A nanobody against a Myxococcales SRPBCC domain protein

The starting design is a 113-residue nanobody set against the strands, loops and a helix of an SRPBCC domain-containing protein from a Myxococcales bacterium.

Target sequence: MEFAASTTISAHPDKVWEVLTDTERYPEWDPYCEKIEGQVALGNKIKAFSRLAPGRGFKVKVVELDSARRMTWRGGAPLGLFRGVRTFTLEHTADGTTAFTLREVFSGPMLKLVAKSLPDMSEAFEAFAAGLKQRCEGAA

Starting nanobody: DVQLVESGGGLVQPGGSLRLSCAASESGFITFLEAWYRQGPGEQRELVAVISILGDTKYADSVKGRFTISRDNAKNMVYLLMSNLRPEDTAVYYCNRSDDTPWGQGTQVTVSS

Co-folded model of the target and the binder:
Amino acid sequence: MEFAASTTISAHPDKVWEVLTDTERYPEWDPYCEKIEGQVALGNKIKAFSRLAPGRGFKVKVVELDSARRMTWRGGAPLGLFRGVRTFTLEHTADGTTAFTLREVFSGPMLKLVAKSLPDMSEAFEAFAAGLKQRCEGAA
Amino acid sequence: DVQLVESGGGLVQPGGSLRLSCAASESGFITFLEAWYRQGPGEQRELVAVISILGDTKYADSVKGRFTISRDNAKNMVYLLMSNLRPEDTAVYYCNRSDDTPWGQGTQVTVSS
Repeated sequence: MEFAASTTISAHPDKVWEVLTDTERYPEWDPYCEKIEGQVALGNKIKAFSRLAPGRGFKVKVVELDSARRMTWRGGAPLGLFRGVRTFTLEHTADGTTAFTLREVFSGPMLKLVAKSLPDMSEAFEAFAAGLKQRCEGAA
Repeated sequence: DVQLVESGGGLVQPGGSLRLSCAASESGFITFLEAWYRQGPGEQRELVAVISILGDTKYADSVKGRFTISRDNAKNMVYLLMSNLRPEDTAVYYCNRSDDTPWGQGTQVTVSS
């Protein structure tokens, strides 16, 4: 099971990366983010609170952090019963913009049970991409 | 982090019943899955029963029809009702709900003739 959104951002990947790794400011531009507790660093655990699941935090671990190129968050249940892997990918384009992709893949033997409770995240992912674009392209 | 405390284990004869409880230190923190696991002597930890946030359940084949997982969201509790216990059910039982949550001490269940 996969959700994805992509957009082209008129900003250098370094700028996009600064916004993506500043988890304290996510609620200012991602309309589905209530807050994120913790800081992005390789191996760190962070807790993401989404408006799709009000008042409930989901713990994820930062398992990949390649500056200005790629970041990966992984969460799930023990023993691989359920896993969510969220990847943020930046590619510097020939015209000086950034191709941004957000993708999440859900897997594991209990996916069918979990899938009944998963919201359709397509709107939230499109809103994330649009919000990131607006934030990075803004004068401030 | 959330701390998980299992209780309700003990020594029972074959055919007996026990009810295990799982308390979590943090209220209002609910994941998509909550589950019971067990680890027998010299064995790897294995899944016993799963309950989703919507209340759907799945069981290991070895316990189907004998064990029932349930939850009480108001008390932030998960339970495992075990009936018709067999010697092969002897294990330390653990609850867990997240890959990054430390395992608790577990609760010992011993089924002995």

Numbering is sequential along each chain, with no antibody scheme. The structures and binding effects are all predictions and may be mistaken.

In CDR1, the binder's Phe29 lies across the target's Lys47 and Lys59, while its Phe32 and Leu33 meet a hydrophobic patch of target Phe58, Phe82, Met110, Val114 and Leu118. CDR2 runs along the target from Met110 to Ser117, and CDR3 reaches target Lys45, Lys59 and Gly76. Framework Tyr37, Leu47 and Trp103 cover the target's Pro78–Leu81 loop. Each mutant is made from, and compared with, the best design so far, the parent sequence.

1. The V50R, S52N mutant is predicted to bind far less tightly than the parent sequence. In CDR2, Val50 rests against the target's Met110 and Leu113, and Ser52 against that same leucine. The mutant finds no reliable placement. A bulky charge on this greasy surface is a plausible cause, though the swaps cannot be separated.

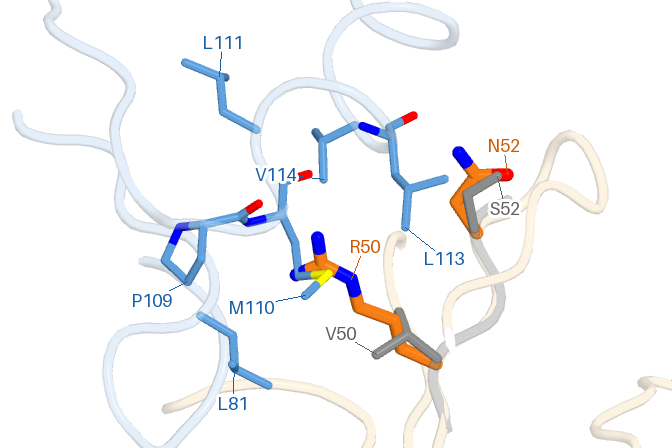
V50R and S52N laid onto the earlier pose near target Met110 and Leu113, with old side chains gray, new ones orange and target residues blue. The close-ups each come from a single predicted structure, whose polar contacts are dashed; the text counts only contacts that most of the models share.

2. F29D is predicted to be favorable for binding. The CDR1 phenylalanine lies over target Lys47, Gly57 and Lys59; the aspartate forms a salt bridge with Lys47, which binder Glu26 gives up. The binder's Ile30 also settles against target Arg56 and Phe58 and makes a backbone hydrogen bond with Gly57. An acid apparently suits this basic surface better than a ring. F29D is carried forward.

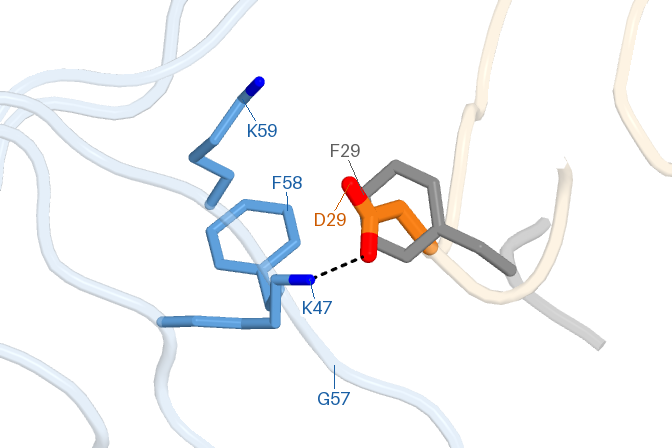
F29D beside target Lys47, Gly57 and Lys59.

3. For I30V with L33V, the computed result is a loss of binding relative to the parent sequence. Val30 keeps the isoleucine's contacts, but Val33 only grazes target Ala77 and Val114, where leucine sits firmly against Met110 and Val114. Shortening position 33 looks the likelier cause, though it is not tested alone. The pair is dropped.

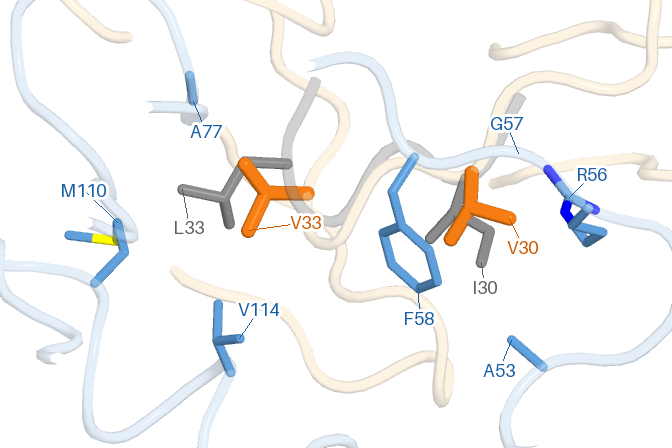
I30V and L33V with target Arg56, Phe58, Met110 and Val114.

4. V50T produces looser predicted binding than the parent sequence. Valine and threonine both just brush the target's Met110 and Leu113, so the contacts do not explain the loss. A hydroxyl may be poorly accommodated in these nonpolar surroundings. Valine stays.

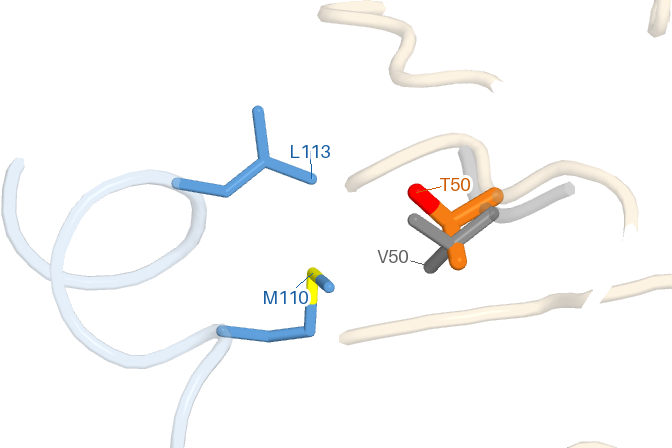
V50T facing target Met110 and Leu113.

5. The I30F mutant is modelled to bind about as tightly as the parent sequence. The ring keeps contact with target Arg56 and Phe58 and reaches Ala53, and the backbone hydrogen bond to Gly57 survives. The extra bulk brings no clear benefit, so isoleucine stays.

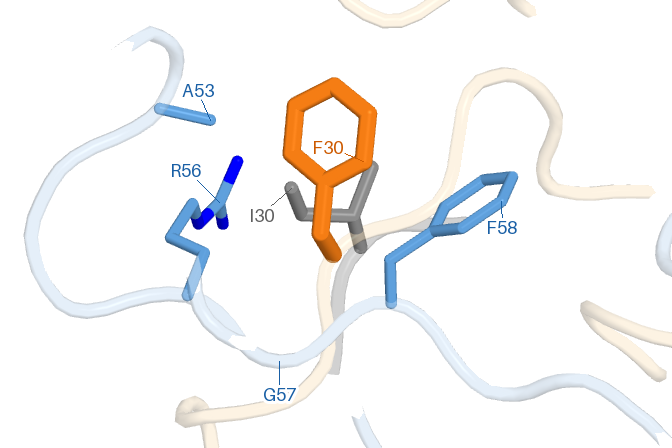
I30F among target Ala53, Arg56, Gly57 and Phe58.

6. I30T is expected to be roughly neutral for binding and is not kept. The smaller, polar threonine also touches target Arg56 and Phe58 and preserves the bond to Gly57. The main chain may matter more here than the exact side chain.

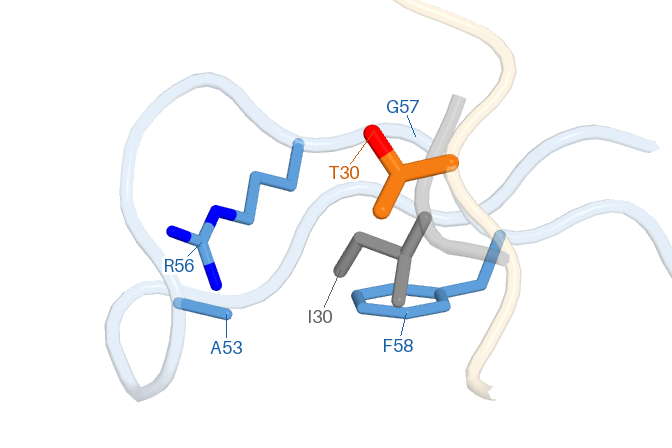
I30T beside target Arg56, Gly57 and Phe58.

7. For G28Y with S52K, the modelled result is a large loss of binding. In the parent sequence, CDR1's Gly28 skims target Arg56 and Gly57, and Ser52 meets target Leu113. With a ring at one site and a long cation at the other, no dependable arrangement emerges. Either could be responsible, and both are dropped.

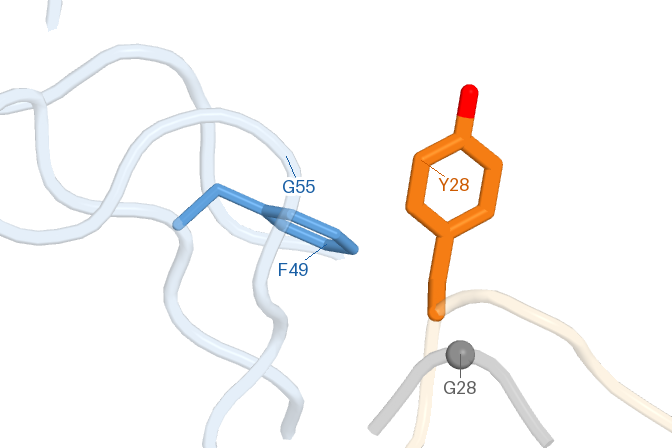
G28Y near target Phe49 and Gly55.

8. L33N produces much looser predicted binding, and the model cannot place this mutant with confidence. The binder's leucine nestles against target Met110 and Val114. Asparagine is similar in size but polar, so this single swap suggests that the site needs hydrophobic contact. Leucine stays.

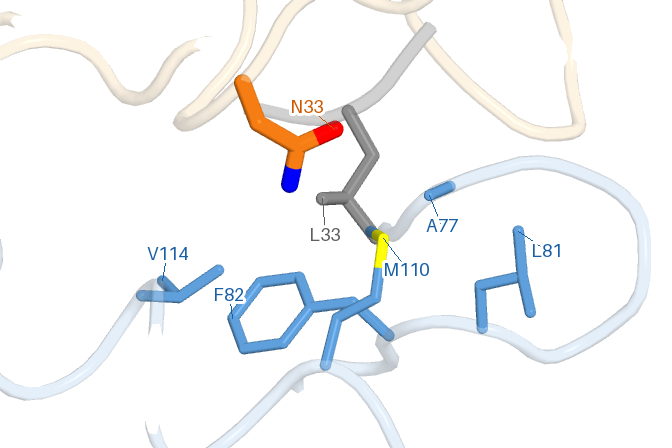
L33N amid target Ala77, Phe82, Met110 and Val114.

9. The S98D, D99E mutant is predicted to bind more tightly than the parent sequence. In CDR3, Ser98 hardly reaches the target's Gly76–Pro78 stretch, whereas Asp98 forms a salt bridge with target Lys59. Glu99 keeps the aspartate's salt bridge to target Arg74 and backbone bond to Gly76, and extends to Arg83. Binder Asp100 also pairs with target Lys61. Better charge matching probably explains the gain, and the swaps go forward together, sharing the credit.

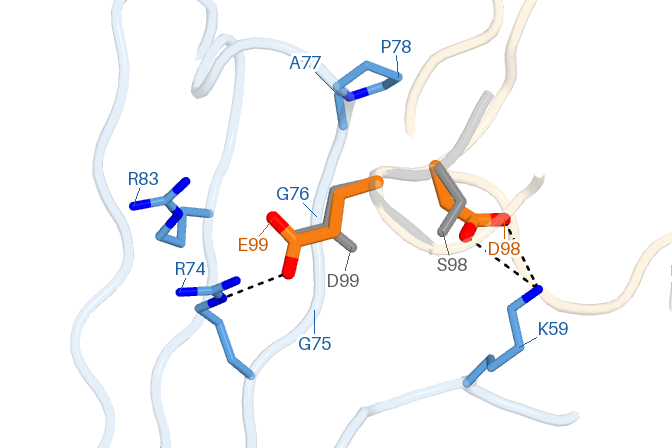
S98D and D99E with target Lys59, Arg74, Gly76 and Arg83.

10. F32L is predicted to be about neutral for binding. Leucine retains the phenylalanine's contacts with target Phe58, Phe82 and Val114 but falls short of Leu118. A sizeable aliphatic group seems adequate for this patch. The parent sequence is unchanged.

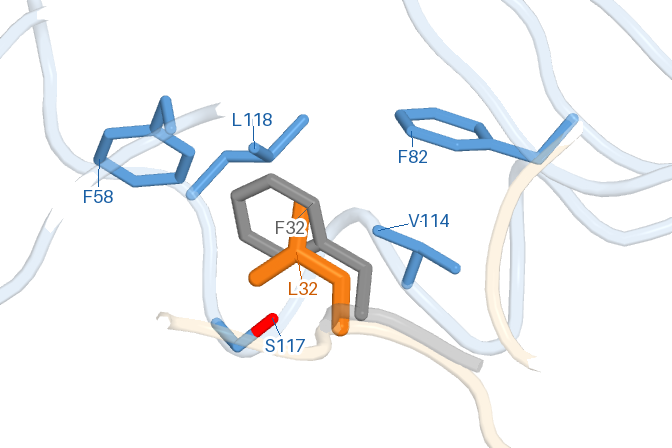
F32L against target Phe58, Phe82, Val114 and Leu118.

11. For L54N with T57F, computed binding is near parity with the parent sequence. In CDR2, Asn54 lies along target Lys116 and Ser117 just as leucine does, and Phe57, like threonine, scarcely meets target Leu113. Both positions look peripheral, and neither swap is kept.

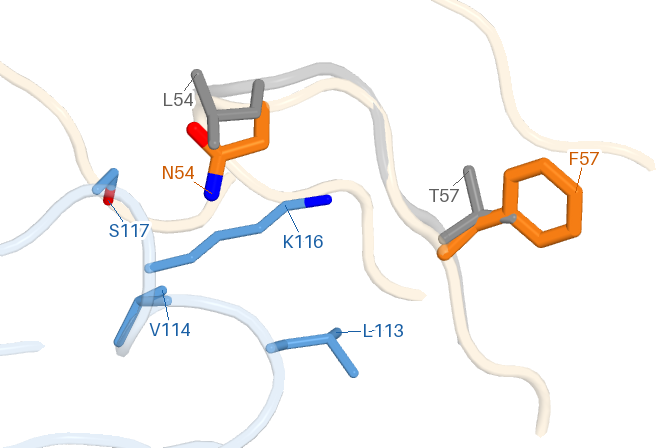
L54N and T57F beside target Leu113, Lys116 and Ser117.

12. G28N produces tighter predicted binding than the parent sequence. Glycine makes no lasting contact here, but asparagine hydrogen-bonds to target Lys47, leans on Phe49 and makes a backbone bond with Gly57. Binder Asp29 shifts its packing from target Lys47 to Lys59. The amide seems to anchor CDR1, outweighing some lost CDR2 contact with target Leu113. G28N is carried forward.

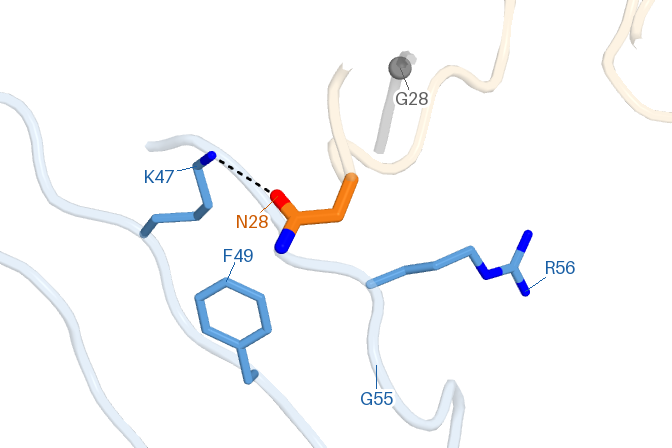
G28N near target Lys47 and Phe49, with the old binder laid onto the new pose.

13. The F32G, N96W mutant is expected to bind far less tightly than the parent sequence. Glycine gives up the ring's contacts with target Phe58, Phe82, Val114 and Leu118, while Trp96 in CDR3 merely meets target Pro78, as asparagine does. Binder Asn28 also loses its hold. The emptied hydrophobic patch is the likely cause, though the tryptophan may contribute. Neither swap is kept.

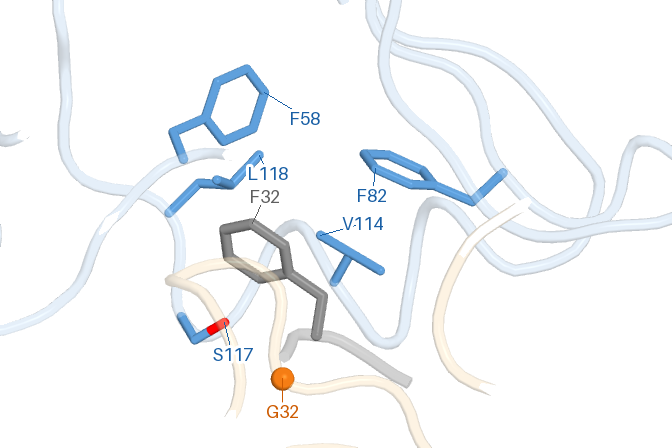
F32G facing target Phe58, Phe82, Val114 and Leu118.

14. T57Y is expected to be essentially neutral for binding. Tyrosine, like threonine, only skirts the target's Leu113, so a ring here again finds little to engage. Threonine stays.

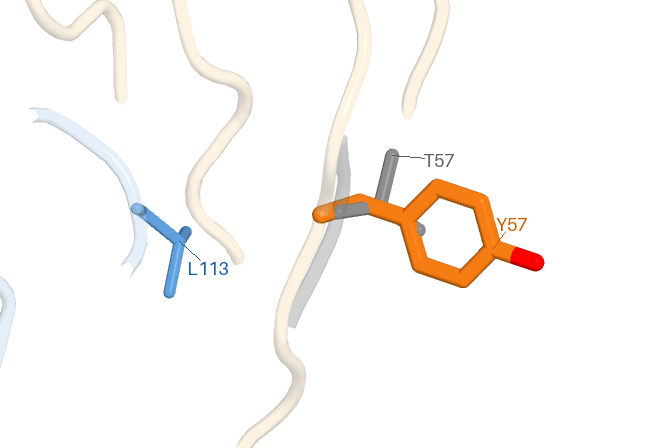
T57Y near target Leu113.

15. For V50F, the computed result is a large loss of binding. Valine touches target Met110, and the ring adds Leu113. But across the interface, binder Asn28 loses its contacts with target Lys47 and Phe49, and Asp29 its packing against Lys59. The extra bulk may nudge the whole nanobody out of position. Valine stays.

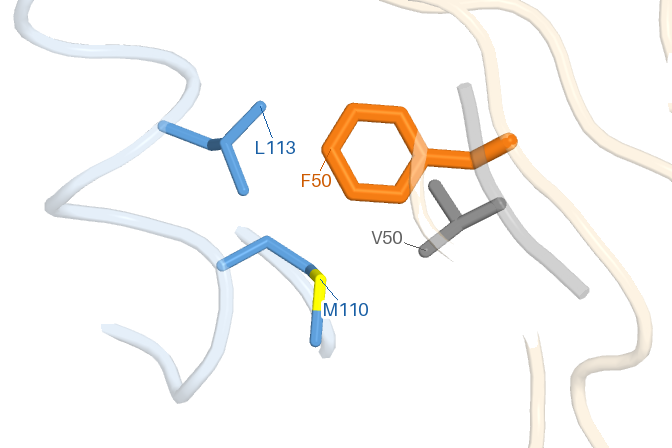
V50F against target Met110 and Leu113.

16. I30R with L54K produces looser predicted binding and is dropped. Arg30 only brushes target Arg56, Gly57 and Phe58, losing isoleucine's packing and the backbone bond to Gly57. Lys54 keeps leucine's contacts and adds a hydrogen bond to the backbone of target Lys116. Repulsion from the target's Arg56 is a reasonable suspect, but both swaps put positive charge near basic target residues.

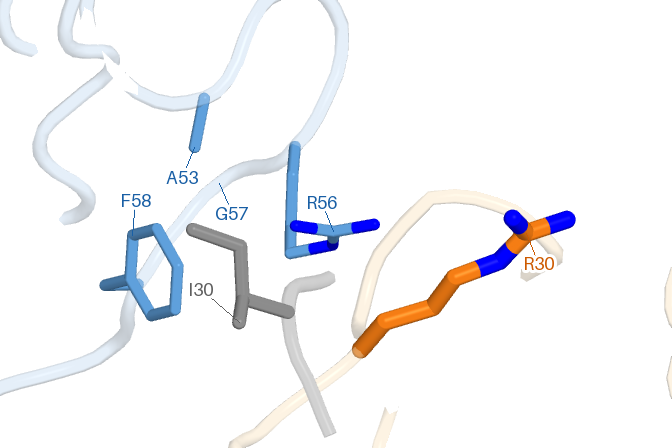
I30R beside target Ala53, Arg56, Gly57 and Phe58.

17. The D56L, D98Y mutant is predicted to bind less tightly than the parent sequence. Leu56 in CDR2 trades a salt bridge with target Lys116 for contact with Leu113, and Tyr98 lies against target Lys59 without the aspartate's charge pairing. The lost salt bridges probably account for the decline, in unknown shares. Both aspartates stay.

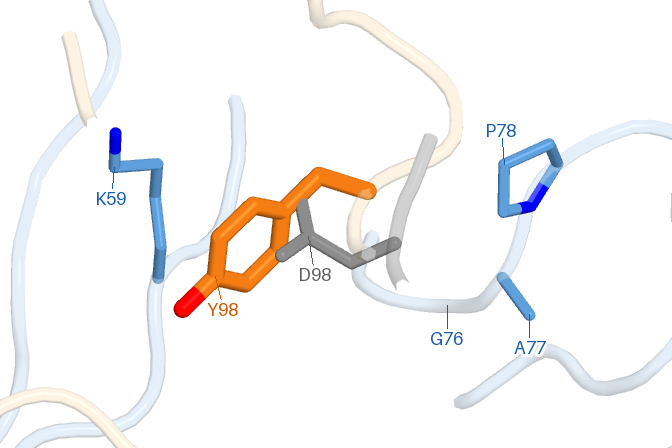
D98Y near target Lys59, Gly76 and Pro78.

18. D56S with D100Y is predicted to be about neutral for binding. Ser56 also trades target Lys116 for Leu113. Tyr100 gives up the salt bridge to target Lys61 but spreads over Lys45, Lys59, Val60, Lys61 and Arg74, hydrogen-bonding to the arginine's backbone. That broad contact may offset the lost charges, or those charges may matter little. The parent sequence stands.

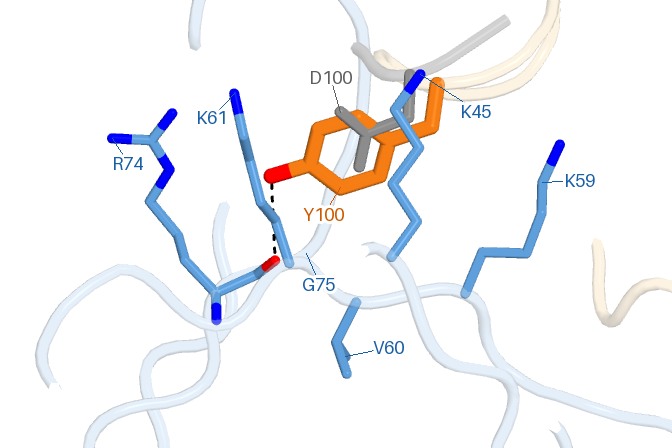
D100Y among target Lys45, Lys59, Lys61 and Arg74.

The best design overall carries G28N, F29D, S98D and D99E. Its interface is modelled with confidence, and it is predicted to bind far better than the start.

Final nanobody: DVQLVESGGGLVQPGGSLRLSCAASESNDITFLEAWYRQGPGEQRELVAVISILGDTKYADSVKGRFTISRDNAKNMVYLLMSNLRPEDTAVYYCNRDEDTPWGQGTQVTVSS

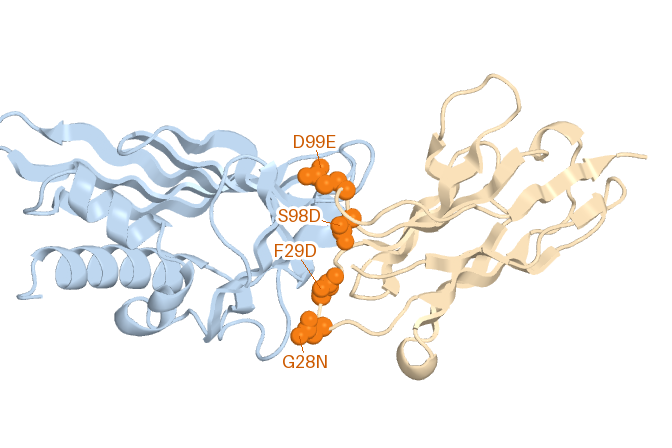
The whole final complex, with the target pale blue, the binder pale orange and side chains that differ from the start as orange spheres.

The predictions favor a binder that meets this target's basic strands with acidic and polar groups. That means aspartate at binder position 29 for target Lys47 and Lys59, asparagine at 28 for Lys47 and Phe49, and Asp98 with Glu99 for Lys59 and Arg74. Binder position 30 should keep its backbone bond to target Gly57, which isoleucine, phenylalanine and threonine all allow.

On the hydrophobic side, they favor phenylalanine or leucine at binder position 32 for target Phe58, Phe82 and Val114, leucine at 33 for Met110 and Val114, and a compact, nonpolar valine at 50. The framework contacts with the target's Pro78–Leu81 loop go untested, while binder position 57 appears tolerant.

They argue against a polar residue at binder position 33 and against either a hydroxyl or a bulky group at 50. With less certainty, because these swaps come in pairs, they also discourage shrinking 33, stripping the side chain from 32, losing the acid at 98, and adding positive charge at 30, 52 or 54.